The target is bacterial aspartate 1-decarboxylase.

Target sequence: MKLEVLKSKIHKAVVTQADLNYEGSLGIDQDLMDKVGLLPYEKILVSNLNNGERLETYVIPAERGSRSFLLNGSAARLGAVGDRIIIMNFAYFDIEDIKKGHKPTVAVLNEVNEIELLK

Starting nanobody, numbered sequentially along the chain rather than by an antibody scheme: QVQLQESGGGSVQPGGSLTLSCAASGYTDDNVTLGWFRQAPGKENEGVAAILVVVNMTTYADSVKGRFTISRDNAKDTVYLRMNSLKPEDTAIYYCASLRRFSLKVSNVDYWGQGTQVTVSS

The predicted pose of the binder on its target:
């Protein structure tokens, strides 16, 4: 039996761009994606702390070292530059592996999108 | 249309300091990223520093980190590059730029200033 559980989380990221004229996605600095084990095109749930909006979308890589979080396309309707967002990614794990002690990888960001805590 | 005018260039001795200014006009909101780029003789343009204006978030090239500071005067639509501990390799034409995203990549530049010369020599 496989269960869908949290795999990766980025907490309190600052949105750096919101652009309606691009394809719908969330762009994330690829170095930050690597730190939490988030692969291109994975499905994510995004929660906006500033306005309470939630959306499901997919992640695409942004420039490494940019510290960028880009709300693209229709996602740009759900936030603004400067908003703080939570990114959650879920995956299916075998129940036996979960029972052995699965833990998600969580990055907590500061106000300039640097990792303050990685757990 | 965004217009950018640099000032404050000049000659200094190694270890000296210089502050560049960029008067920016023609943009309509604070979602803009403004930055400084430079071109040394015989080299390609490279990003030096950028600021995402709405949140004052900054980034720097590794070669200038700790020596240069980008800042903004909220009242005057002016962006500054304070350059301390200058080295001969900082000699370049410095350009103010606006970018379509928070980045130091030349490919993300929308508008360029005219450039100002900075020379660091004994």
């Amino acid at each position: 039996m496989k269960l869908e559980v949290l795999k990766s989380k980025i907490h309190k990221a600052v949105v750096t761009q919101a652009d309606l004229n691009y394809e719908g996605s969330l762009g994330i600095d690829q170095d930050l994606m690597d730190k939490v084990g988030l692969l291109p095109y994975e499905k994510i749930l995004v929660s906006n702390l500033n306005n309470g909006e939630r959306l499901e979308t997919y992640v695409i890589p942004a420039e490494r070292g940019s510290r960028s979080f880009l709300l693209n396309g229709s996602a740009a309707r759900l936030g603004a530059v400067g908003d703080r967002i939570i990114i959650m990614n879920f995956a299916y794990f075998d129940i036996e592996d979960i029972k052995k002690g699965h833990k998600p990888t969580v990055a907590v960001l500061n106000e300039v999108n640097e990792i303050e805590l990685l757990k | 249309q965004v217009q950018l005018q640099e000032s404050g260039g000049g000659s200094v001795q190694p270890g000296g300091s210089l502050t560049l200014s960029c008067a920016a006009s023609g943009y309509t909101d604070d979602n803009v990223t403004l930055g400084w780029f430079r071109q040394a003789p015989g080299k390609e343009n490279e990003g030096v520093a950028a600021i995402l204006v709405v949140v004052n978030m900054t980034t720097y090239a590794d070669s200038v980190k700790g020596r240069f500071t980008i800042s903004r005067d909220n009242a005057k639509d002016t962006v500054y590059l304070r350059m301390n501990s200058l080295k001969p390799e900082d000699t370049a034409i410095y350009y103010c730029a606006s970018l379509r995203r928070f980045s130091l990549k030349v490919s993300n530049v929308d508008y360029w200033g005219q450039g100002t010369q900075v020379t660091v020599s004994s």

All the structures and binding outcomes here are computed predictions, and none has been measured.

## Variant 1: positions 101 and 102

R101S+F102S underperforms the starting design in silico. In that first reference, the binder's CDR3 rests Arg101 against the target's Gln17, while Phe102 makes a backbone hydrogen bond to the target's Ser68. With serine at both positions, the nanobody cannot be placed reliably. Serine can still form a backbone bond, so the cost may lie in lost side-chain bulk, though we cannot say at which position. The reference stays.

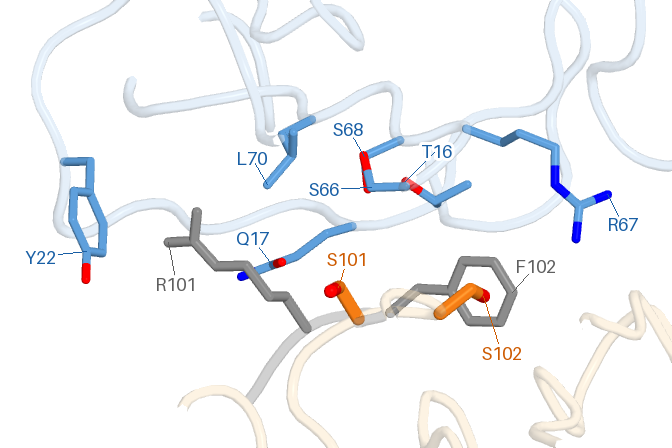
R101S+F102S near the target's Gln17 and Ser68, with old side chains in gray, new ones in orange and target residues in blue. Throughout, dashed lines are the polar contacts of just the one model drawn; the text counts only contacts that most of the models share.

## Variant 2: position 57

M57I is predicted to diminish binding, and is dropped. Met57, in the binder's CDR2, lies against the target's Thr16 and Val112. Isoleucine keeps the hydrophobic character but is shorter and branches close to the backbone, which may fit poorly in this design. The variant has no dependable pose in which to check that.

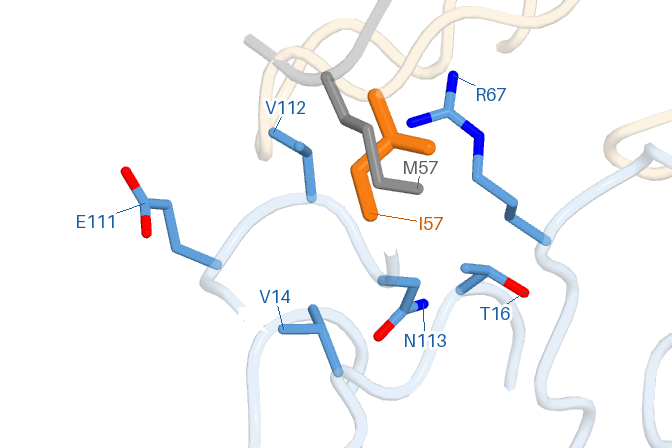
M57I beside the target's Thr16 and Val112.

## Variant 3: positions 52 and 105

With L52F+K105L, the modelled interaction gets much weaker, so the reference stands. The binder's Leu52, in CDR2, touches the target's Thr16 and Val81, and its Lys105, in CDR3, lies along the target's Glu63. Phenylalanine could crowd the first site, while leucine removes a positive charge beside an acid. No convincing complex emerges, and either change could be responsible.

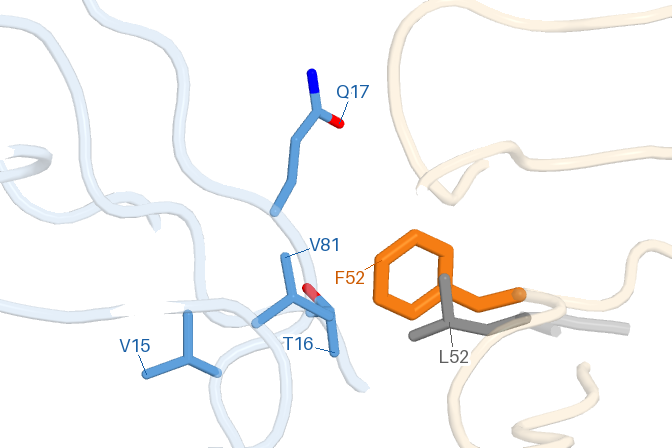
L52F near the target's Thr16 and Val81.

## Variant 4: position 102

F102M is predicted to be deleterious and is not kept. The binder's Phe102 bonds to the target's Ser68 through its backbone, which methionine could do equally well, yet the pose becomes uncertain. Perhaps a flexible, unbranched side chain supports this stretch of CDR3 less well than the ring does.

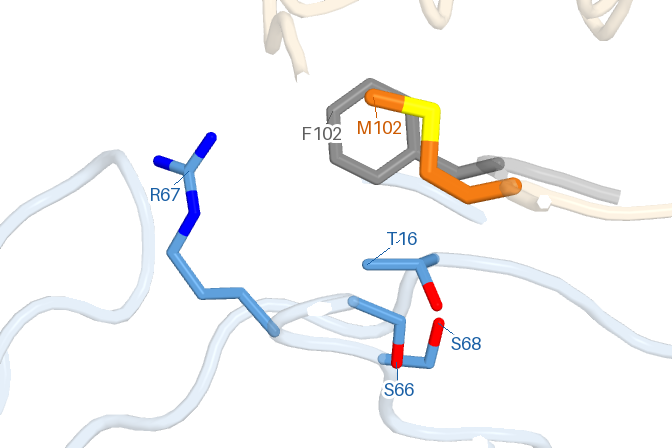
F102M beside the target's Ser66, Arg67 and Ser68.

## Variant 5: positions 52 and 59

L52Y+T59H underperforms the reference by a wide margin and is discarded. Both changes put rings into CDR2: one replaces the leucine against the target's Thr16 and Val81, the other a threonine that only grazes the target's Arg67. The binding mode is left unresolved. This is again consistent with limited room at position 52, although the histidine may contribute.

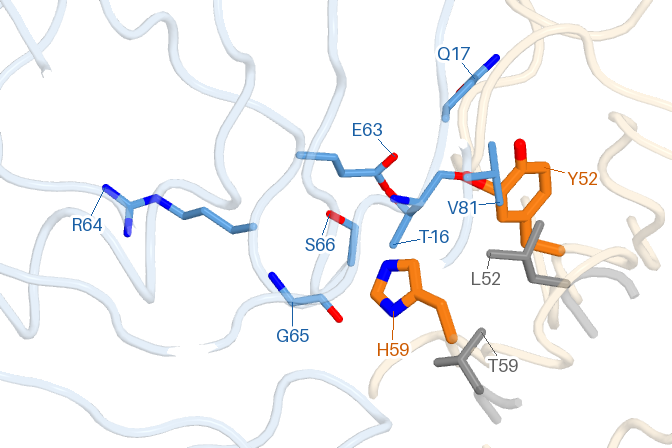
L52Y+T59H with the target's Thr16, Val81 and Ser66.

## Variant 6: positions 54 and 102

V54K+F102I is predicted to boost binding greatly, and becomes the reference. The binder's Lys54 preserves the contact that valine made with the target's Val81 and adds a hydrogen bond to that residue's backbone. Lysine suits such a spot, offering a hydrocarbon stem for packing and an amine for a carbonyl.

In CDR3, Ile102 gives up the backbone bond to the target's Ser68 and only brushes Glu63, Ser66 and Ser68. The binder's Leu52 also loses touch with the target's Val81. Lys54 is the more visible explanation, but neither change is tested alone.

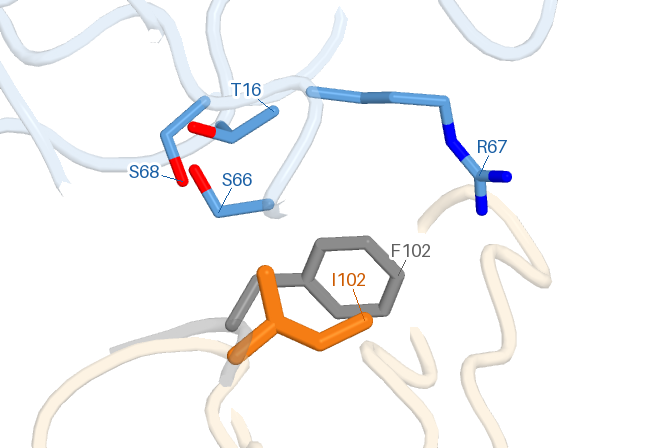
F102I near the target's Thr16, Ser66 and Ser68.

## Variant 7: positions 57 and 58

The modelled interaction weakens sharply with M57Q+T58D, and the reference is unchanged. The binder's Met57 now sits among the target's Thr16, Arg67, Val112 and Asn113, with Thr58 bonding through its backbone to Arg67. Glutamine makes a packing residue polar, and aspartate adds a charge next door. One might expect that charge to suit the arginine, but no trustworthy pose forms. Lost hydrophobic packing is a plausible cause.

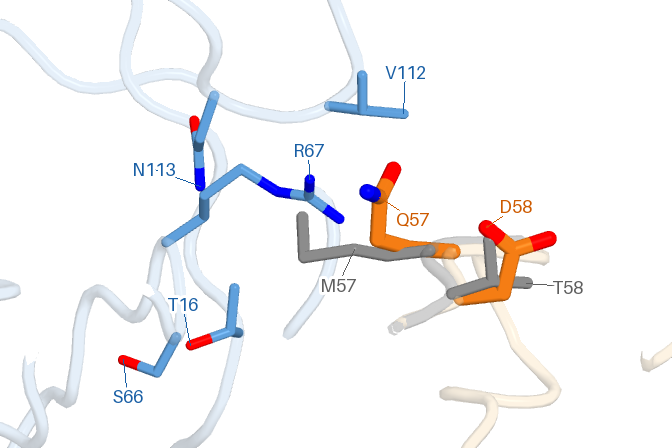
M57Q+T58D, with the variant laid onto the earlier design's pose, near the target's Thr16, Arg67, Val112 and Asn113.

## Variant 8: positions 52 and 105

L52S+K105H is predicted to be strongly deleterious and goes no further. Serine removes most of the binder side chain that meets the target's Thr16. Histidine is shorter than lysine and mostly uncharged, so it should be a poorer partner for the target's Glu63. The model settles on no clear arrangement, and the two effects cannot be separated.

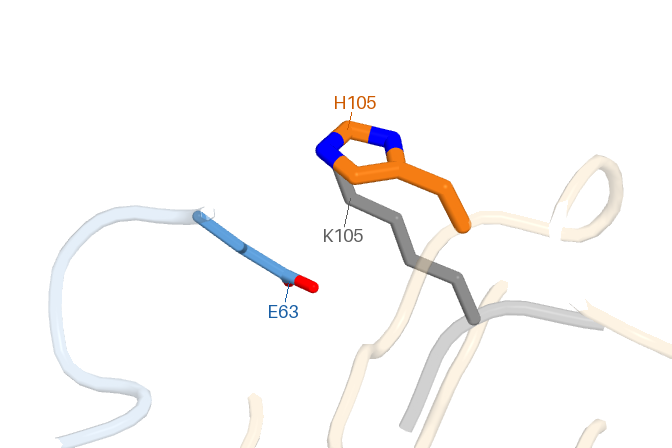
K105H beside the target's Glu63.

## Variant 9: position 105

K105D underperforms in silico, leaving the reference in place. Where the binder's lysine lay along the target's Glu63, aspartate makes only glancing contact. The binder's Arg101 picks up packing against the target's Gln17, evidently without compensating. This single change suggests that a long, positive side chain suits Glu63 better than a short one of like charge.

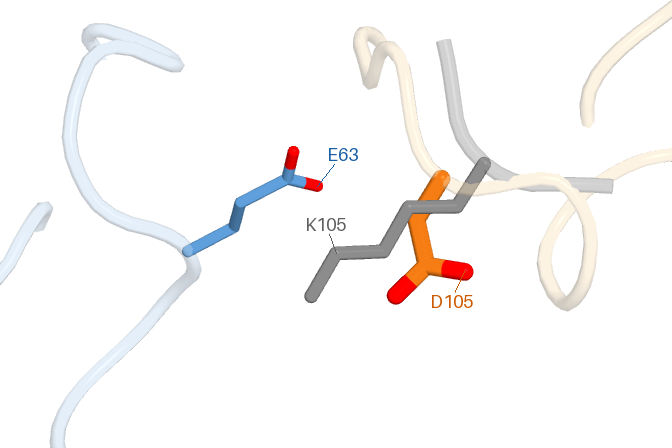
K105D beside the target's Glu63.

## Variant 10: position 57

M57I, made on the current reference, is predicted to be beneficial and is carried forward. The binder's Ile57 retains methionine's contacts with the target's Arg67, Val112 and Asn113, and exchanges Thr16 for the strand residue Val14. Elsewhere, the binder's Thr59 gains a hydrogen bond to the backbone of the target's Gly65 and leans on Ser66, while the backbone of the binder's Leu104 bonds to the target's Glu63. The binder's Lys54 loses its packing against the target's Val81.

The compact side chain seems to let the nanobody settle closer to the target's loop from Glu63 to Arg67. The same change lost ground in variant 2, so its predicted value depends on the background, here V54K+F102I.

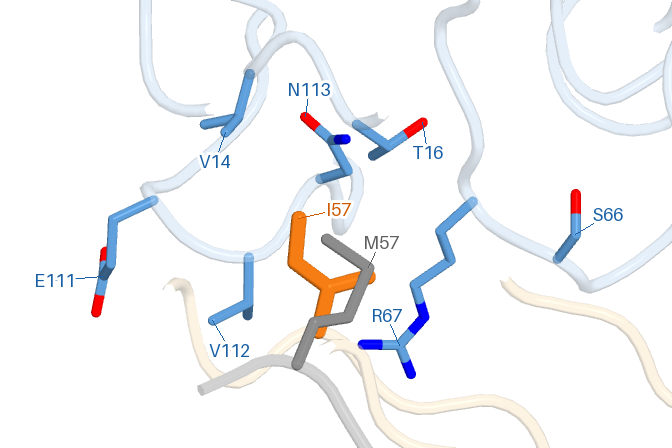
M57I among the target's Val14, Arg67, Val112 and Asn113.

## Variant 11: positions 53, 100 and 105

V53L+R100K+K105R outperforms the reference in silico and replaces it. The binder's position 53 makes no persistent target contact as either residue, and Lys100 keeps arginine's backbone bond to the target's Gln17. Arg105 still lies along the target's Glu63 and now forms a salt bridge with it. The binder's Lys54 also regains its packing against the target's Val81. The salt bridge is an attractive explanation, though all three changes arrive together.

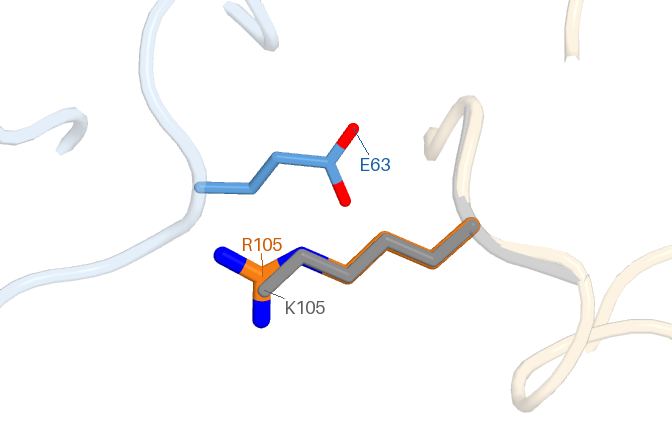
K105R beside the target's Glu63.

## Variant 12: position 103

S103E is predicted to diminish binding severely and is rejected. The binder's Ser103, in CDR3, hydrogen-bonds to the target's Glu63. Glutamate instead bonds to that residue's backbone and presses against it, bringing like charges together. The binder's Arg105 loses its packing there, although Lys54 gains a bond to the backbone of the target's Val81. Repulsion and extra bulk probably outweigh the new contacts.

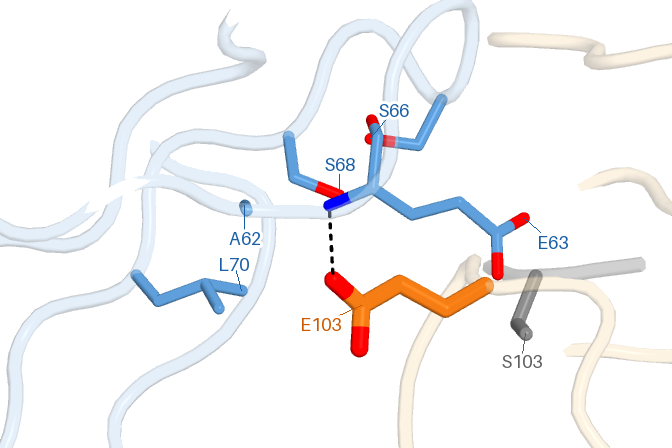
S103E near the target's Glu63, Ser66 and Ser68.

## Variant 13: positions 52 and 55

With L52S+V55M, the modelled interaction is far weaker, and the reference holds. In the reference, the binder's Leu52 and Val55 rest on the target's Thr16 and Val14, respectively. The variant docks differently, with Ser52 just skimming the target's Val112 and Met55 lying against Arg67 and Val112. Shrinking one CDR2 side chain while lengthening another apparently spoils the fit that holds the loop in register.

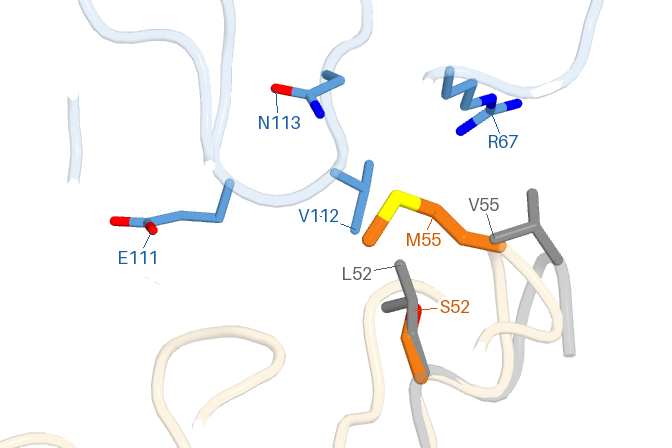
L52S+V55M, with the old binder laid onto the new pose, near the target's Arg67 and Val112.

## Variant 14: positions 104 and 105

L104R+R105K is predicted to boost binding and becomes the reference. The binder's Arg104 keeps leucine's backbone bond to the target's Glu63, adds a salt bridge to it, and hydrogen-bonds to the backbone of the target's Arg64. Back as lysine, the binder's position 105 keeps its packing against Glu63 but loses its salt bridge. The charge pair has effectively moved one residue along CDR3, to where arginine can also reach the target's main chain, which may explain the gain.

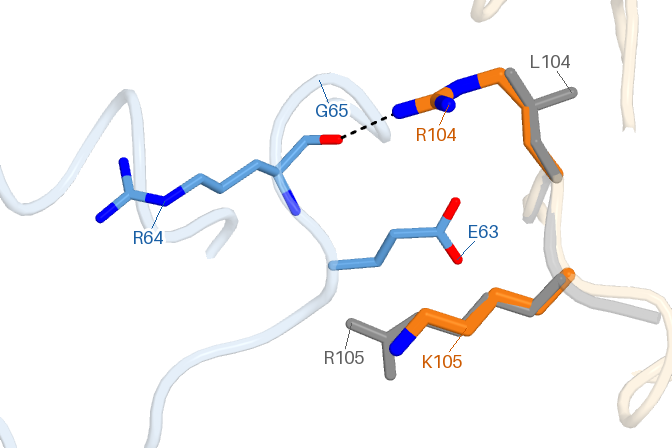
L104R+R105K with the target's Glu63, Arg64 and Gly65.

## Variant 15: position 103

S103R underperforms badly in silico and is set aside. It replaces the binder serine that hydrogen-bonds to the target's Glu63, and despite the complementary charge, no credible pose results. Since glutamate and arginine both fare poorly here, the likely common problem is size, or loss of serine's short-range bond.

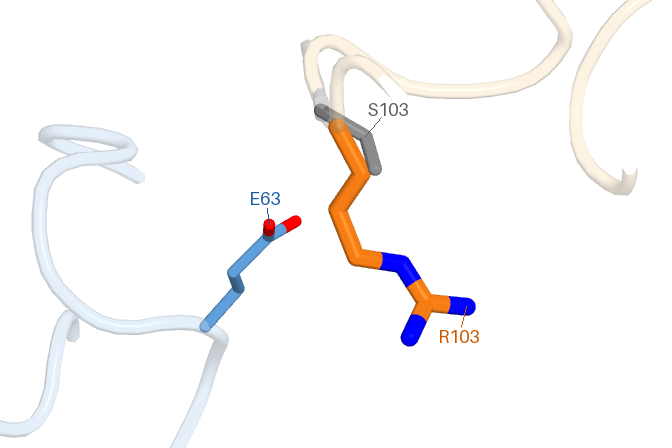
S103R beside the target's Glu63.

## Variant 16: positions 102 and 104

I102Y+R104K is predicted to be highly deleterious and is not adopted. The binder's Ile102 only skirts the target's Thr16, Ser66 and Ser68, whereas tyrosine packs against Thr16 and Ser68 and bonds to the Ser66 backbone. The binder's Lys104 retains the salt bridge to the target's Glu63 but loses the backbone bond to it and the bond to Arg64.

The binder's Lys100 also loses its bond to the target's Gln17, and Ser103 and Lys105 let go of Glu63. In exchange, the binder's Arg101 reaches the target's Asp19 and Tyr22, and its Lys54 bonds to the backbone of the target's Val81. CDR3 appears to rearrange, trading a well-placed network for less useful contacts, and either change could drive that.

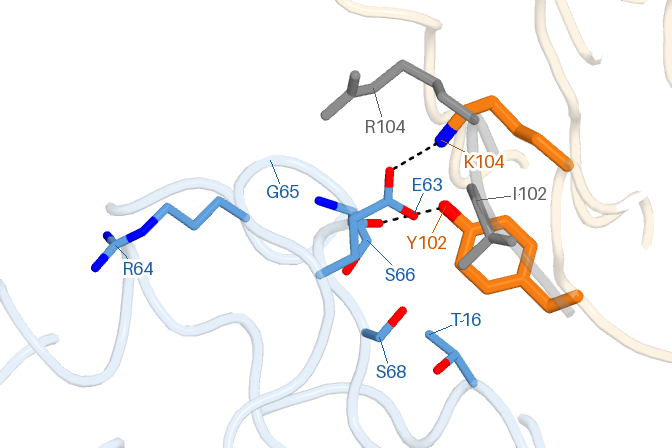
I102Y+R104K with the target's Thr16, Glu63, Arg64, Ser66 and Ser68.

## The best design and what the target favors

The best design is variant 14, which carries V53L+V54K+M57I+R100K+F102I+L104R relative to the start. It is predicted to bind far more strongly than the starting nanobody, and its interface is modelled with confidence.

Final sequence: QVQLQESGGGSVQPGGSLTLSCAASGYTDDNVTLGWFRQAPGKENEGVAAILLKVNITTYADSVKGRFTISRDNAKDTVYLRMNSLKPEDTAIYYCASLKRISRKVSNVDYWGQGTQVTVSS

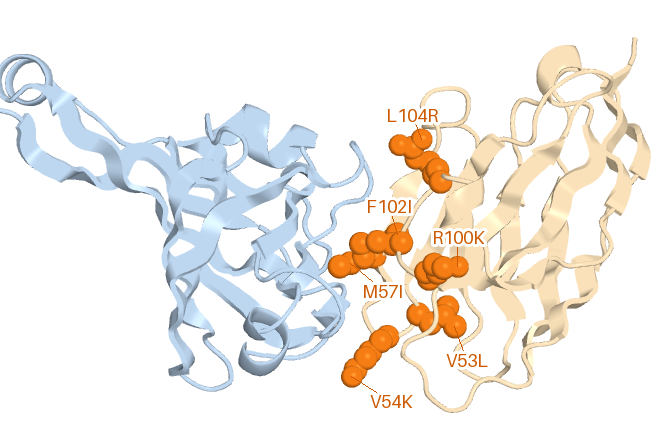
The whole final complex, with the target in pale blue, the binder in pale orange and side chains that differ from the start as orange spheres.

In CDR2, the predictions favor moderately sized aliphatic side chains: Leu52 against the target's Thr16, Val55 against Val14, and Ile57 among Val14, Arg67, Val112 and Asn113. Ile57 helps only in the background containing Lys54 and Ile102. The binder's Lys54 covers the target's Val81, and its Thr59 supplies a small polar group by the target's Gly65 and Ser66.

In CDR3, they favor a cluster around the target's Glu63: a small hydrogen-bonding Ser103, an Arg104 that engages both the acid and the nearby backbone, and a long, basic residue at 105. The binder's Lys100 and Arg101 hold the target's Gln17, while Ile102 needs little direct contact.

The clearest things to avoid are acidic residues at binder positions 103 and 105, and long side chains of either charge at 103. Rings or serine at 52, glutamine at 57 with aspartate at 58, and tyrosine at 102 with lysine at 104 are also disfavored, though that evidence comes only from combined changes. A new contact is not enough by itself, and the predictions favor those that leave the CDR2 packing and the Glu63 network intact.